An arginine on a loop of clitocypin, a peptidase inhibitor from Rhizoctonia solani AG-3, stands out from the site it borders. Its positive charge lies beside a patch of proline, methionine and phenylalanine, with polar strands beyond. Our starting point is a 74-residue minibinder that covers this surface with its second and third helices. Nothing here has been measured: every structure and outcome is computed.

Target sequence: MSLPQAGFYNLRITSSNDPGISPVGGMYATGQTTGNVVRLAALGNVNPEDRQVWQVDYTGEDTIIIQAAGTNDPMTFMHCNQVEDGEPIILGRPTAFTANRIQNEAGLDVISLTLKRTGVVFYAGQNQDNIMVLTADPEVDIPAWLFVSTSPE

Starting binder: MFEEIEKVFEEVLEEALSFEDVEDAQDFLVENREKLLDKYEDSREAKKLIKKLFYAGARIVAKEILKRQEEAAQ

The predicted pose of the binder on its target:
């Protein structure tokens, strides 16, 4: 089963109920500096210090760490201080997420990023302010990501 | 000067890889990065090398420690 290979990606937010992914537009995981939340923003229309390219590496068969590319700050991994509903994902020390291949409503393969705590599965998605957050056991619409291959620059 | 930086980095990397907890290892890396940046604060090229090494080092240490934890849990 093909999870994305280790490499460099733009991470476009989507969900299990998205009936299709338009080739134009989209909102992408966008980091700034250590300690700040990862937010969603349109590709390319960001401040110079913003990072939309992520280096993905595997720490197990289906576990990954995700580090902002193009920075020389070592603590720019996607990180959760706690595994709780609504917890923001920030840039910091590495958190290993489980990558899961799922199908959206149109039958397209997308990737969920999950953490578990006490039998509850938390999915990386976004809140109403376009901040990347954990969502506990979503009932209807599972947050997911399209890994769009790119170069490190 | 660059050979000294690389030697110190290799020693720091080796010690960081001995940590059991990835967060402690990352804190150790950051502490030593700041020490080197302070030592070479007057050299842009030295600071550039230090930043590049520790950026890559953080990923190397994270991968190895988290991989060991995954293997131990099986």
């Amino acid at each position: 089963m093909s999870l994305p290979q280790a490499g460099f990606y733009n991470l476009r937010i989507t969900s299990s109920n998205d009936p299709g992914i338009s080739p134009v537009g989209g909102m992408y995981a966008t980091g700034q500096t250590t300690g700040n939340v990862v937010r969603l923003a349109a590709l390319g229309n960001v401040n110079p210090e913003d990072r939309q390219v992520w280096q993905v590496d595997y720490t197990g068969e289906d576990t990954i760490i995700i580090q902002a590319a193009g920075t020389n700050d070592p603590m720019t991994f996607m990180h959760c201080n706690q595994v709780e509903d609504g917890e923001p994902i920030i840039l910091g020390r590495p958190t290993a997420f489980t990558a899961n291949r799922i199908q959206n409503e149109a039958g397209l393969d997308v990737i969920s990023l999950t953490l578990k705590r006490t039998g509850v599965v938390f999915y990386a998605g976004q809140n109403q302010d376009n901040i990347m957050v954990l969502t506990a056991d979503p009932e209807v619409d599972i947050p997911a990501w399209l890994f769009v291959s790119t170069s490190p620059e | 000067m660059f050979e000294e930086i690389e030697k110190v980095f290799e020693e720091v990397l080796e010690e960081a890889l001995s940590f059991e907890d990835v967060e402690d290892a990352q804190d150790f890396l950051v502490e030593n990065r700041e020490k080197l940046l302070d030592k070479y604060e007057d050299s842009r090229e030295a600071k550039k090398l230090i930043k590049k090494l520790f950026y890559a080092g953080a990923r190397i240490v994270a991968k190895e420690i988290l991989k060991r934890q995954e293997e131990a849990a099986q």

Each step makes one or two replacements in the reference, the best design so far.

## Step 1: E23D

The binder's E23, on helix 2, packs against that arginine, the target's R93, and forms a salt bridge with it. In terms of predicted binding, E23D makes the binder superior to the starting design, and it becomes the reference. Aspartate keeps both contacts. Its shorter side chain may hold the charge in place with less flexibility, though the contacts alone don't explain the gain.

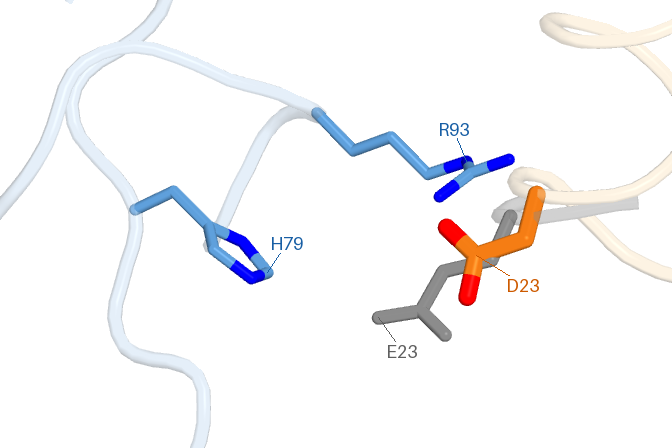
E23D near target H79 and R93, with the old side chain gray, the new one orange and target residues blue. Here and below, any dashes link polar atoms that lie close in one sampled model; the discussion ignores those that don't recur across predictions.

## Step 2: A62K and K67I

On helix 3, the binder's A62 rests on target P94, and its K67 on target T59. The A62K, K67I variant is predicted to engage the target far less strongly than the reference and is dropped. No reliable bound arrangement emerges. A lysine may not fit where alanine meets the proline, but either replacement could be responsible.

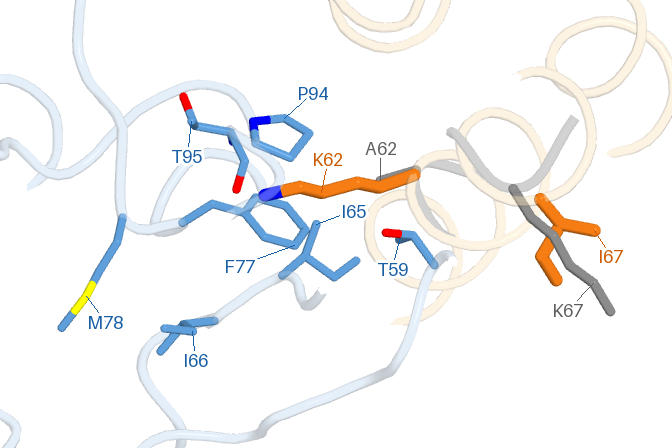
A62K and K67I, overlaid on the reference pose near target T59, F77 and P94.

## Step 3: Y55H and K67E

The binder's Y55, on helix 3, packs against target Q67 and T71 and hydrogen-bonds to the backbone of target A68. The binder's K67 touches target T59. Together, Y55H and K67E produce tighter predicted binding, and both enter the reference.

Histidine preserves the tyrosine's contacts, and its own backbone now hydrogen-bonds to target Q67. Glutamate still touches T59, while the binder's K63 gains a hydrogen bond to the backbone of target Y58. The added bonds plausibly help, but the credit can't be divided between the replacements.

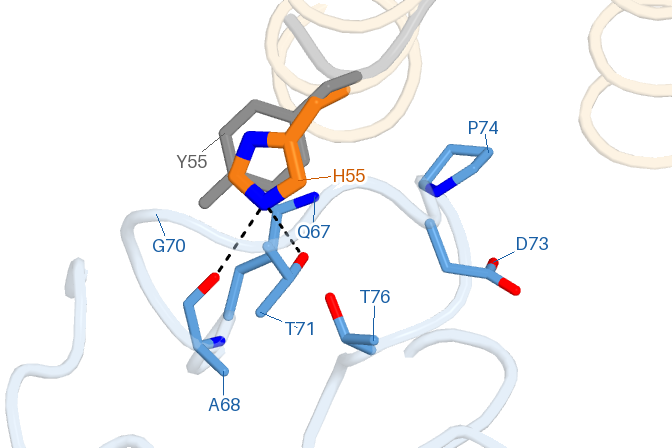
Y55H among target Q67, A68, T71 and P74.

## Step 4: K63Q and L66F

The binder's K63 lies against target D57 and bonds to the Y58 backbone, while its L66 packs on target T59. K63Q with L66F strongly disfavors binding in the model, so the reference stands. The variant has no dependable placement on the target. Removing a positive charge near D57 could hurt, as could crowding T59 with a ring.

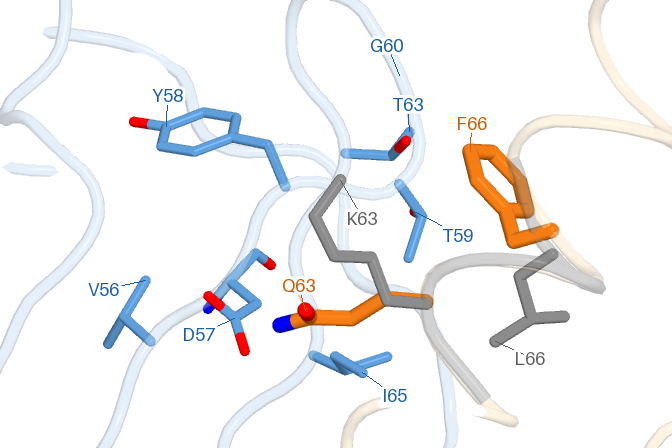
K63Q and L66F, overlaid on the reference pose near target D57, Y58 and T59.

## Step 5: E67L

The binder's E67 touches target T59. E67L is expected to make the binder inferior to the reference, so glutamate stays. Leucine still reaches T59, but the bond from binder K63 to the target's Y58 backbone disappears. Glutamate, one helical turn from K63, may help orient that lysine.

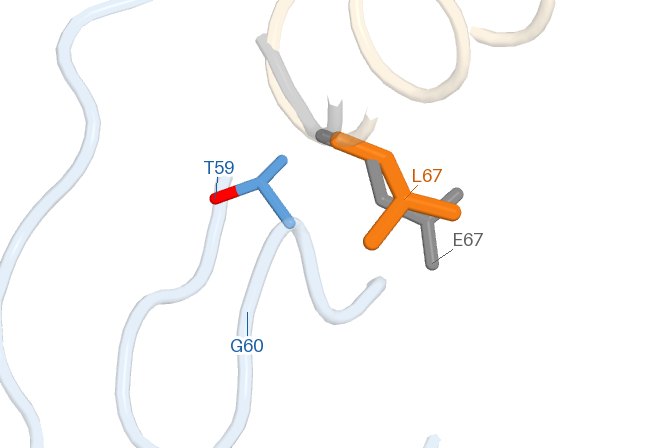
E67L beside target T59 and G60.

## Step 6: R59Q

The binder's R59, on helix 3, hydrogen-bonds to target Q55 and Q67, forms a salt bridge with D57 and packs on F77. The R59Q variant engages the target far more weakly in the prediction and is set aside.

Glutamine packs against Q55, Q67 and F77 but loses the hydrogen bonds and the salt bridge. Binder K63 pairs with D57 instead, apparently a poor substitute. Arginine's long reach and broad charged tip probably let it serve several polar partners at once.

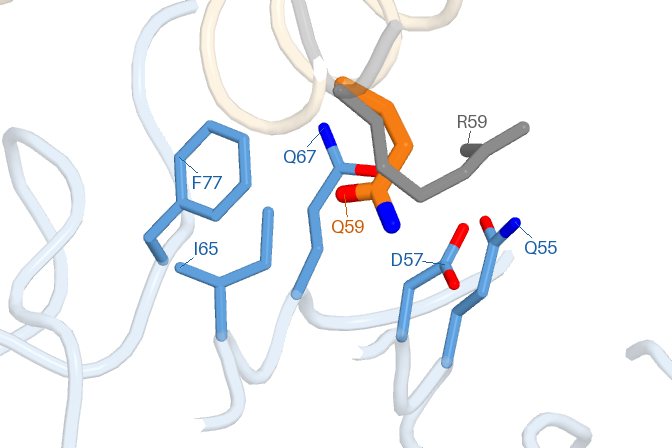
R59Q facing target Q55, D57, Q67 and F77.

## Step 7: R33L and F54Y

The binder's R33, on helix 2, hydrogen-bonds to the backbone of target N72 and packs on P74, which the binder's F54 only grazes from helix 3. R33L with F54Y produces much looser predicted binding, and neither is kept. The model finds no convincing complex. Leucine cannot make arginine's hydrogen bond, and tyrosine adds a hydroxyl that needs room, but this pair doesn't separate the effects.

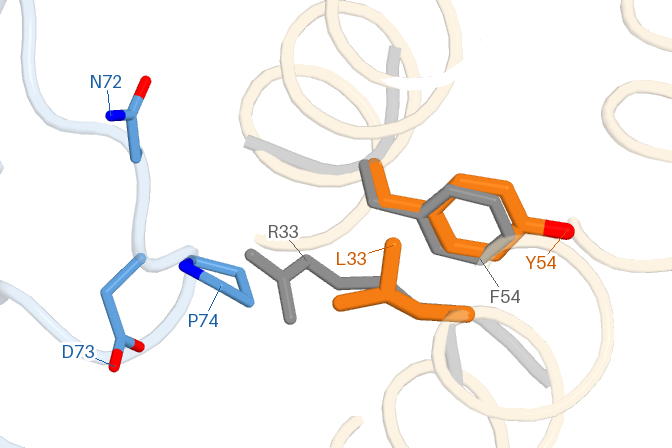
R33L and F54Y, overlaid on the reference pose near target N72, D73 and P74.

## Step 8: V30L

The binder's V30, on helix 2, packs against target M75. V30L favors binding in the model and joins the reference. Leucine keeps the methionine contact, and binder H55 now also packs on target P74. The slightly longer nonpolar side chain probably fills the space beside this loop more snugly.

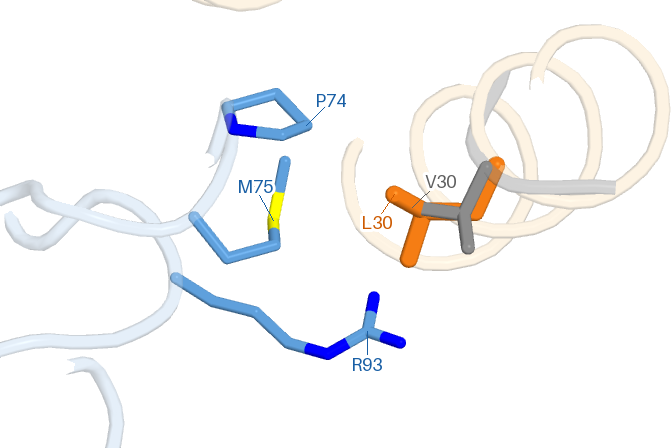
V30L near target P74, M75 and R93.

## Step 9: L30Y

The binder's new L30 sits on target M75. For predicted binding, L30Y makes the binder far inferior to the reference, so leucine remains. Tyrosine merely brushes P74 and M75. Binder D23 loses its salt bridge and a backbone hydrogen bond to target R93, and H55 leaves P74. The position seems to have room for leucine but not for a large, rigid ring.

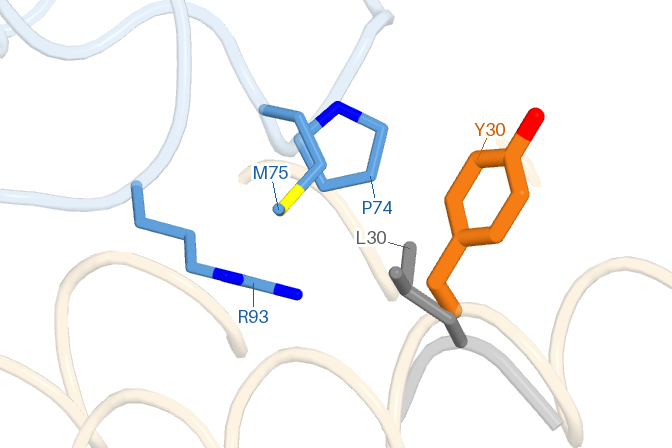
L30Y near target P74, M75 and R93.

## Step 10: Q26R and K51S

The binder's Q26, on helix 2, packs against target M75 and P94, and its K51, on helix 3, against target N72. The Q26R, K51S variant is predicted to engage the target much less strongly and is discarded. Its position on the target is uncertain. Arginine might be repelled by nearby target R93, and serine may be too short to reach N72.

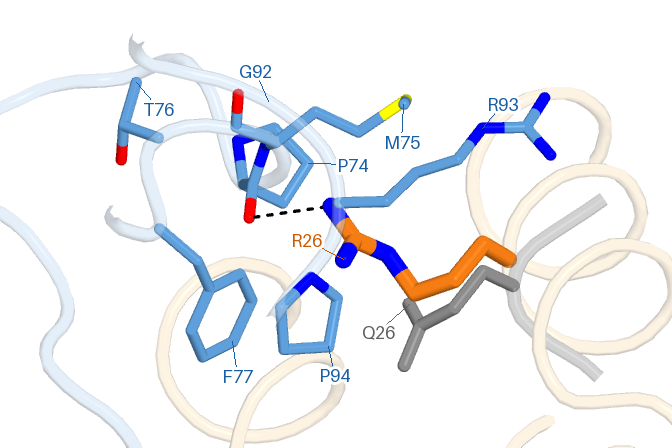
Q26R near target M75, R93 and P94.

## Step 11: R33L

Here the binder's R33, which contacts target P74 and the N72 backbone, changes alone. R33L produces looser computed binding, and arginine is retained. Leucine still packs on P74 but gives up the hydrogen bond, the likely cost. The penalty is milder than in step 7, suggesting that F54Y contributed there, although the reference has since changed.

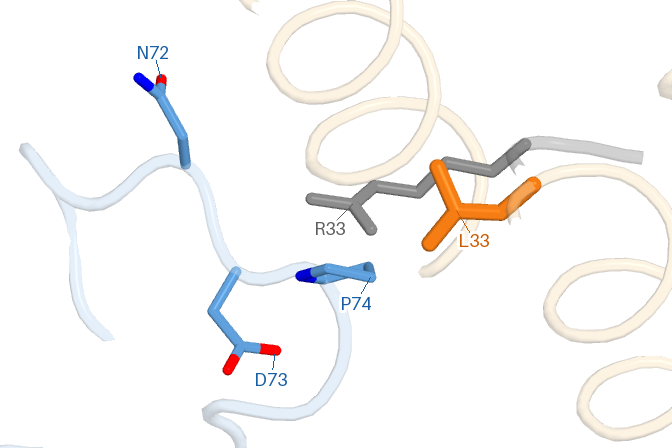
R33L beside target N72, D73 and P74.

## Step 12: H55F and A58V

The binder's H55 hydrogen-bonds to target Q67 and the A68 backbone and packs on T71 and P74. One turn along, its A58 rests on target P74 and F77. H55F with A58V heavily disfavors predicted binding, leaving the reference unchanged.

Phenylalanine spreads along the target loop from T71 to P74 but makes neither hydrogen bond. Valine keeps alanine's partners, while binder R33 and K51 lose their hold on the loop. The extra nonpolar bulk seems unable to compensate for the lost polar contacts.

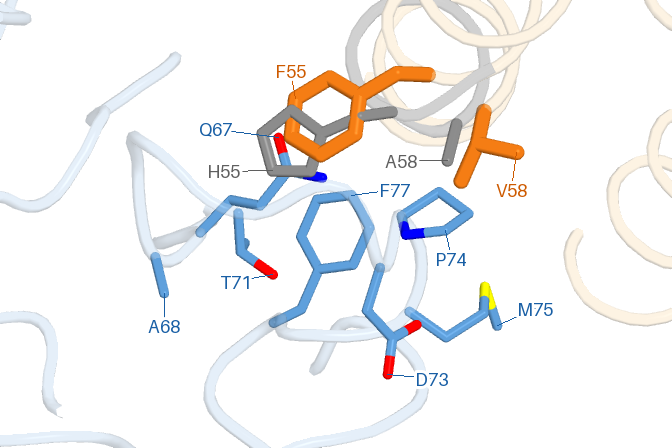
H55F and A58V near target Q67, A68, P74 and F77.

## Step 13: H55F

Now the binder's H55, with its bonds to target Q67 and A68, is replaced alone. H55F is expected to make the binder far inferior to the reference and is not adopted. The ring packs on Q67 and T71 without either bond, so a large loss doesn't require A58V. Both histidine and the original tyrosine can donate a hydrogen bond to the A68 backbone, which is probably what phenylalanine lacks.

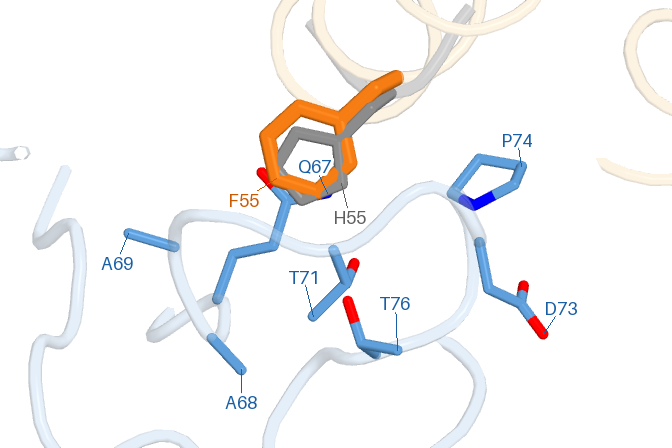
H55F among target Q67, A68, T71 and P74.

## Step 14: Q26M and H55Y

The binder's Q26 lies on target M75 and P94, and its H55 bonds to target Q67 and A68. The Q26M, H55Y variant engages the target about as strongly as the reference in the model, and the reference stays.

Methionine keeps glutamine's packing. Tyrosine retains the A68 bond, though not the one to Q67, and binder D23 loses its salt bridge to R93. The result fits the idea that position 55 needs a donor, but the two replacements could be offsetting each other.

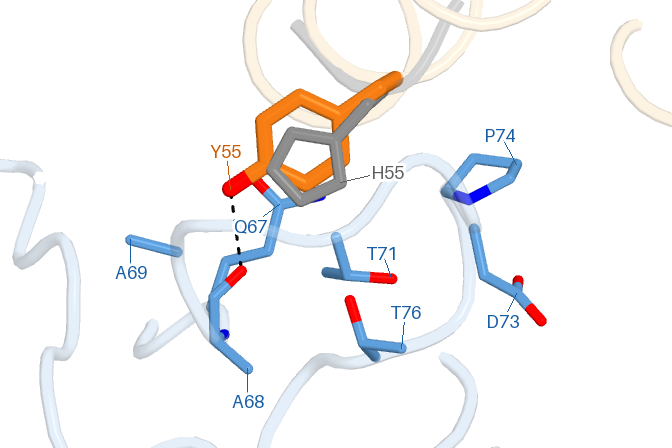
H55Y among target Q67, A68, T71 and P74.

## Step 15: D27L

The binder's D27, on helix 2, forms a salt bridge with target R93. D27L produces far looser predicted binding, so aspartate stays. Leucine finds no lasting contact with the target, and binder D23 loses its backbone hydrogen bond to R93. That arginine appears to be best held by both acidic residues together.

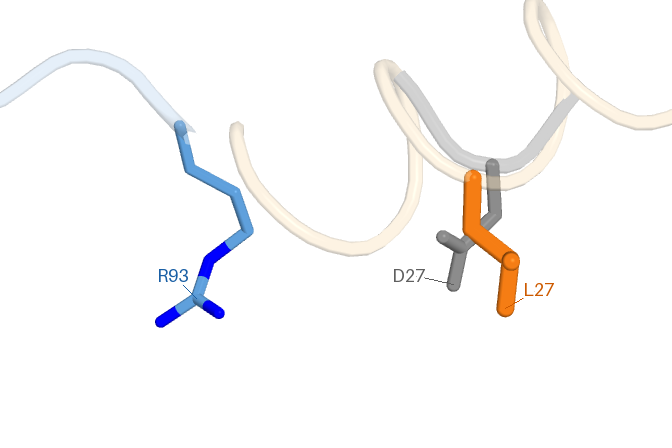
D27L beside target R93.

## Step 16: R59Y and L66Q

The binder's R59 links target Q55, D57 and Q67, and its L66 packs on target T59. R59Y with L66Q sharply disfavors binding in the prediction, and the pair is rejected. No trustworthy pose is available to inspect. Step 6 makes the missing arginine a likely cause, though L66Q may add to it.

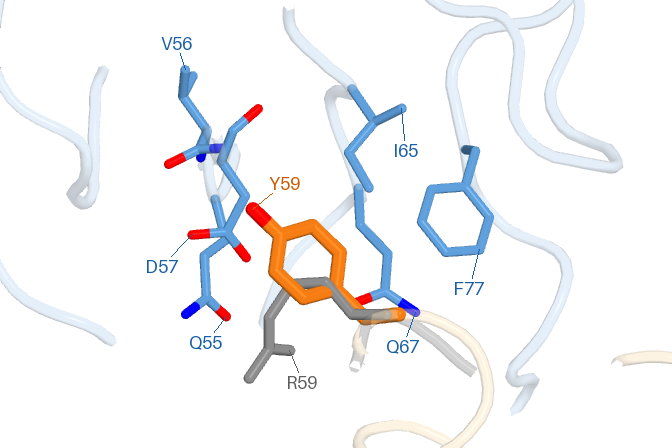
R59Y, overlaid on the reference pose near target Q55, D57, Q67 and F77.

## Step 17: D27Y and H55M

The binder's D27 pairs with target R93, while its H55 bonds to target Q67 and A68. D27Y with H55M is predicted to make the binder much inferior to the reference, and neither carries forward. Tyrosine only skims M75 and R93, and methionine lies along the loop from T71 to P74 without hydrogen bonds. Binder R59 and K63 also lose their packing on target D57. Both replacements remove polar interactions, so both may contribute.

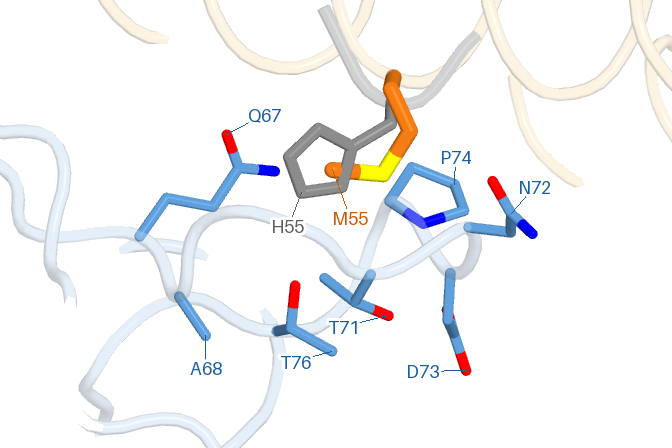
H55M near target Q67, A68, T71 and P74.

## Step 18: H55K

The binder's H55 tucks against target Q67, T71 and P74 and bonds to the A68 backbone. The H55K variant is computed to engage the target less strongly, so histidine remains.

Lysine bonds to the backbones of A68 and T71, which may explain why it costs less than phenylalanine. However, the P74 contact goes, as do hydrogen bonds from binder R33 to N72 and from binder 55 and R59 to Q67. A flexible donor seems to fit less well than a polar ring.

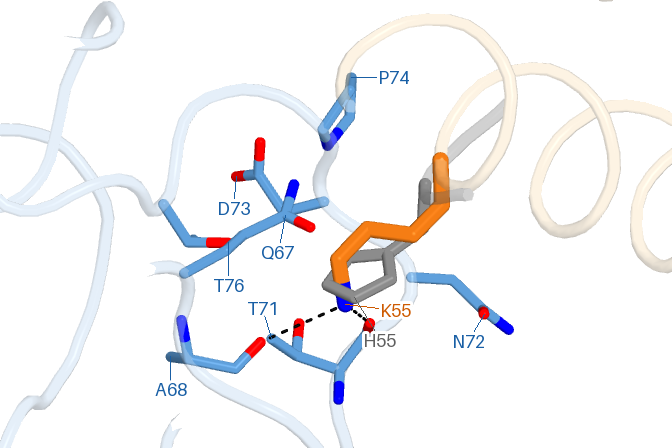
H55K among target Q67, A68, T71 and N72.

## Step 19: F54P

The binder's F54 makes only glancing contact with target P74. F54P produces much looser predicted binding and is not kept. Proline does pack on P74, but binder R33 loses N72 and P74, and D23 loses its salt bridge to R93. Proline probably distorts helix 3, and removing the large ring may also loosen the binder's own core.

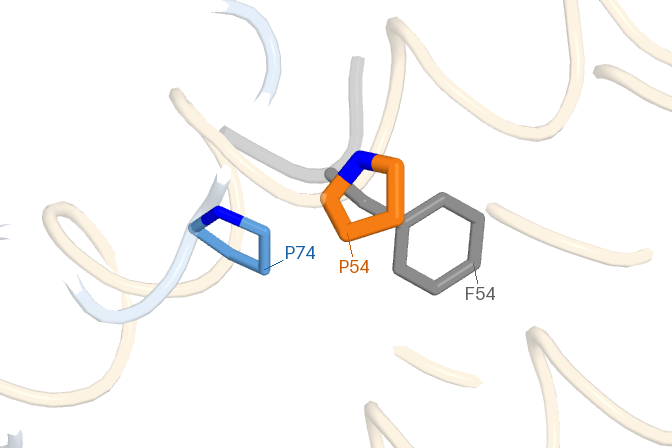
F54P beside target P74.

## What the target favors

The best design is the reference from step 8, carrying E23D, V30L, Y55H and K67E. It is predicted to bind far better than the start, with a confidently modelled interface.

Final binder: MFEEIEKVFEEVLEEALSFEDVDDAQDFLLENREKLLDKYEDSREAKKLIKKLFHAGARIVAKEILERQEEAAQ

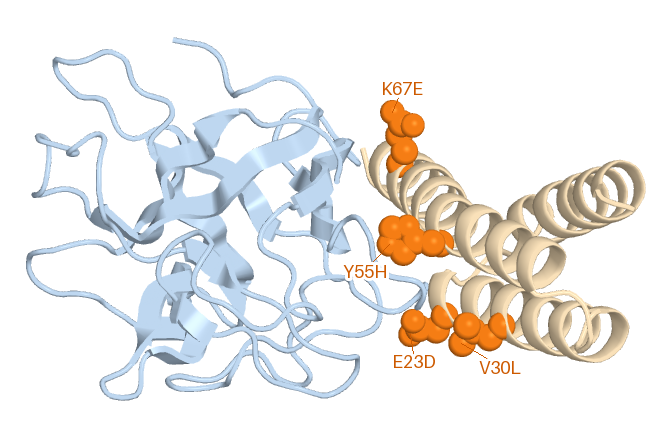
The whole final complex, with the target pale blue, the binder pale orange and side chains that differ from the start as orange spheres.

On helix 2, the predictions favor aspartates at binder positions 23 and 27 to hold target R93, leucine at 30 against M75, and arginine at 33 to reach the N72 backbone.

On helix 3, they favor arginine at binder position 59 for target Q55, D57 and Q67, and a hydrogen-bonding ring at 55 for the A68 backbone. Histidine serves there, and tyrosine may too. Glutamate is preferred to leucine at 67, perhaps because it supports binder K63. The binder's Q26, K51, A58, A62, K63 and L66 complete the interface, but they were changed only in pairs, so their individual needs remain uncertain.

The predictions argue against tyrosine at 30, proline at 54 and, most consistently, trading a salt bridge or hydrogen bond for nonpolar packing.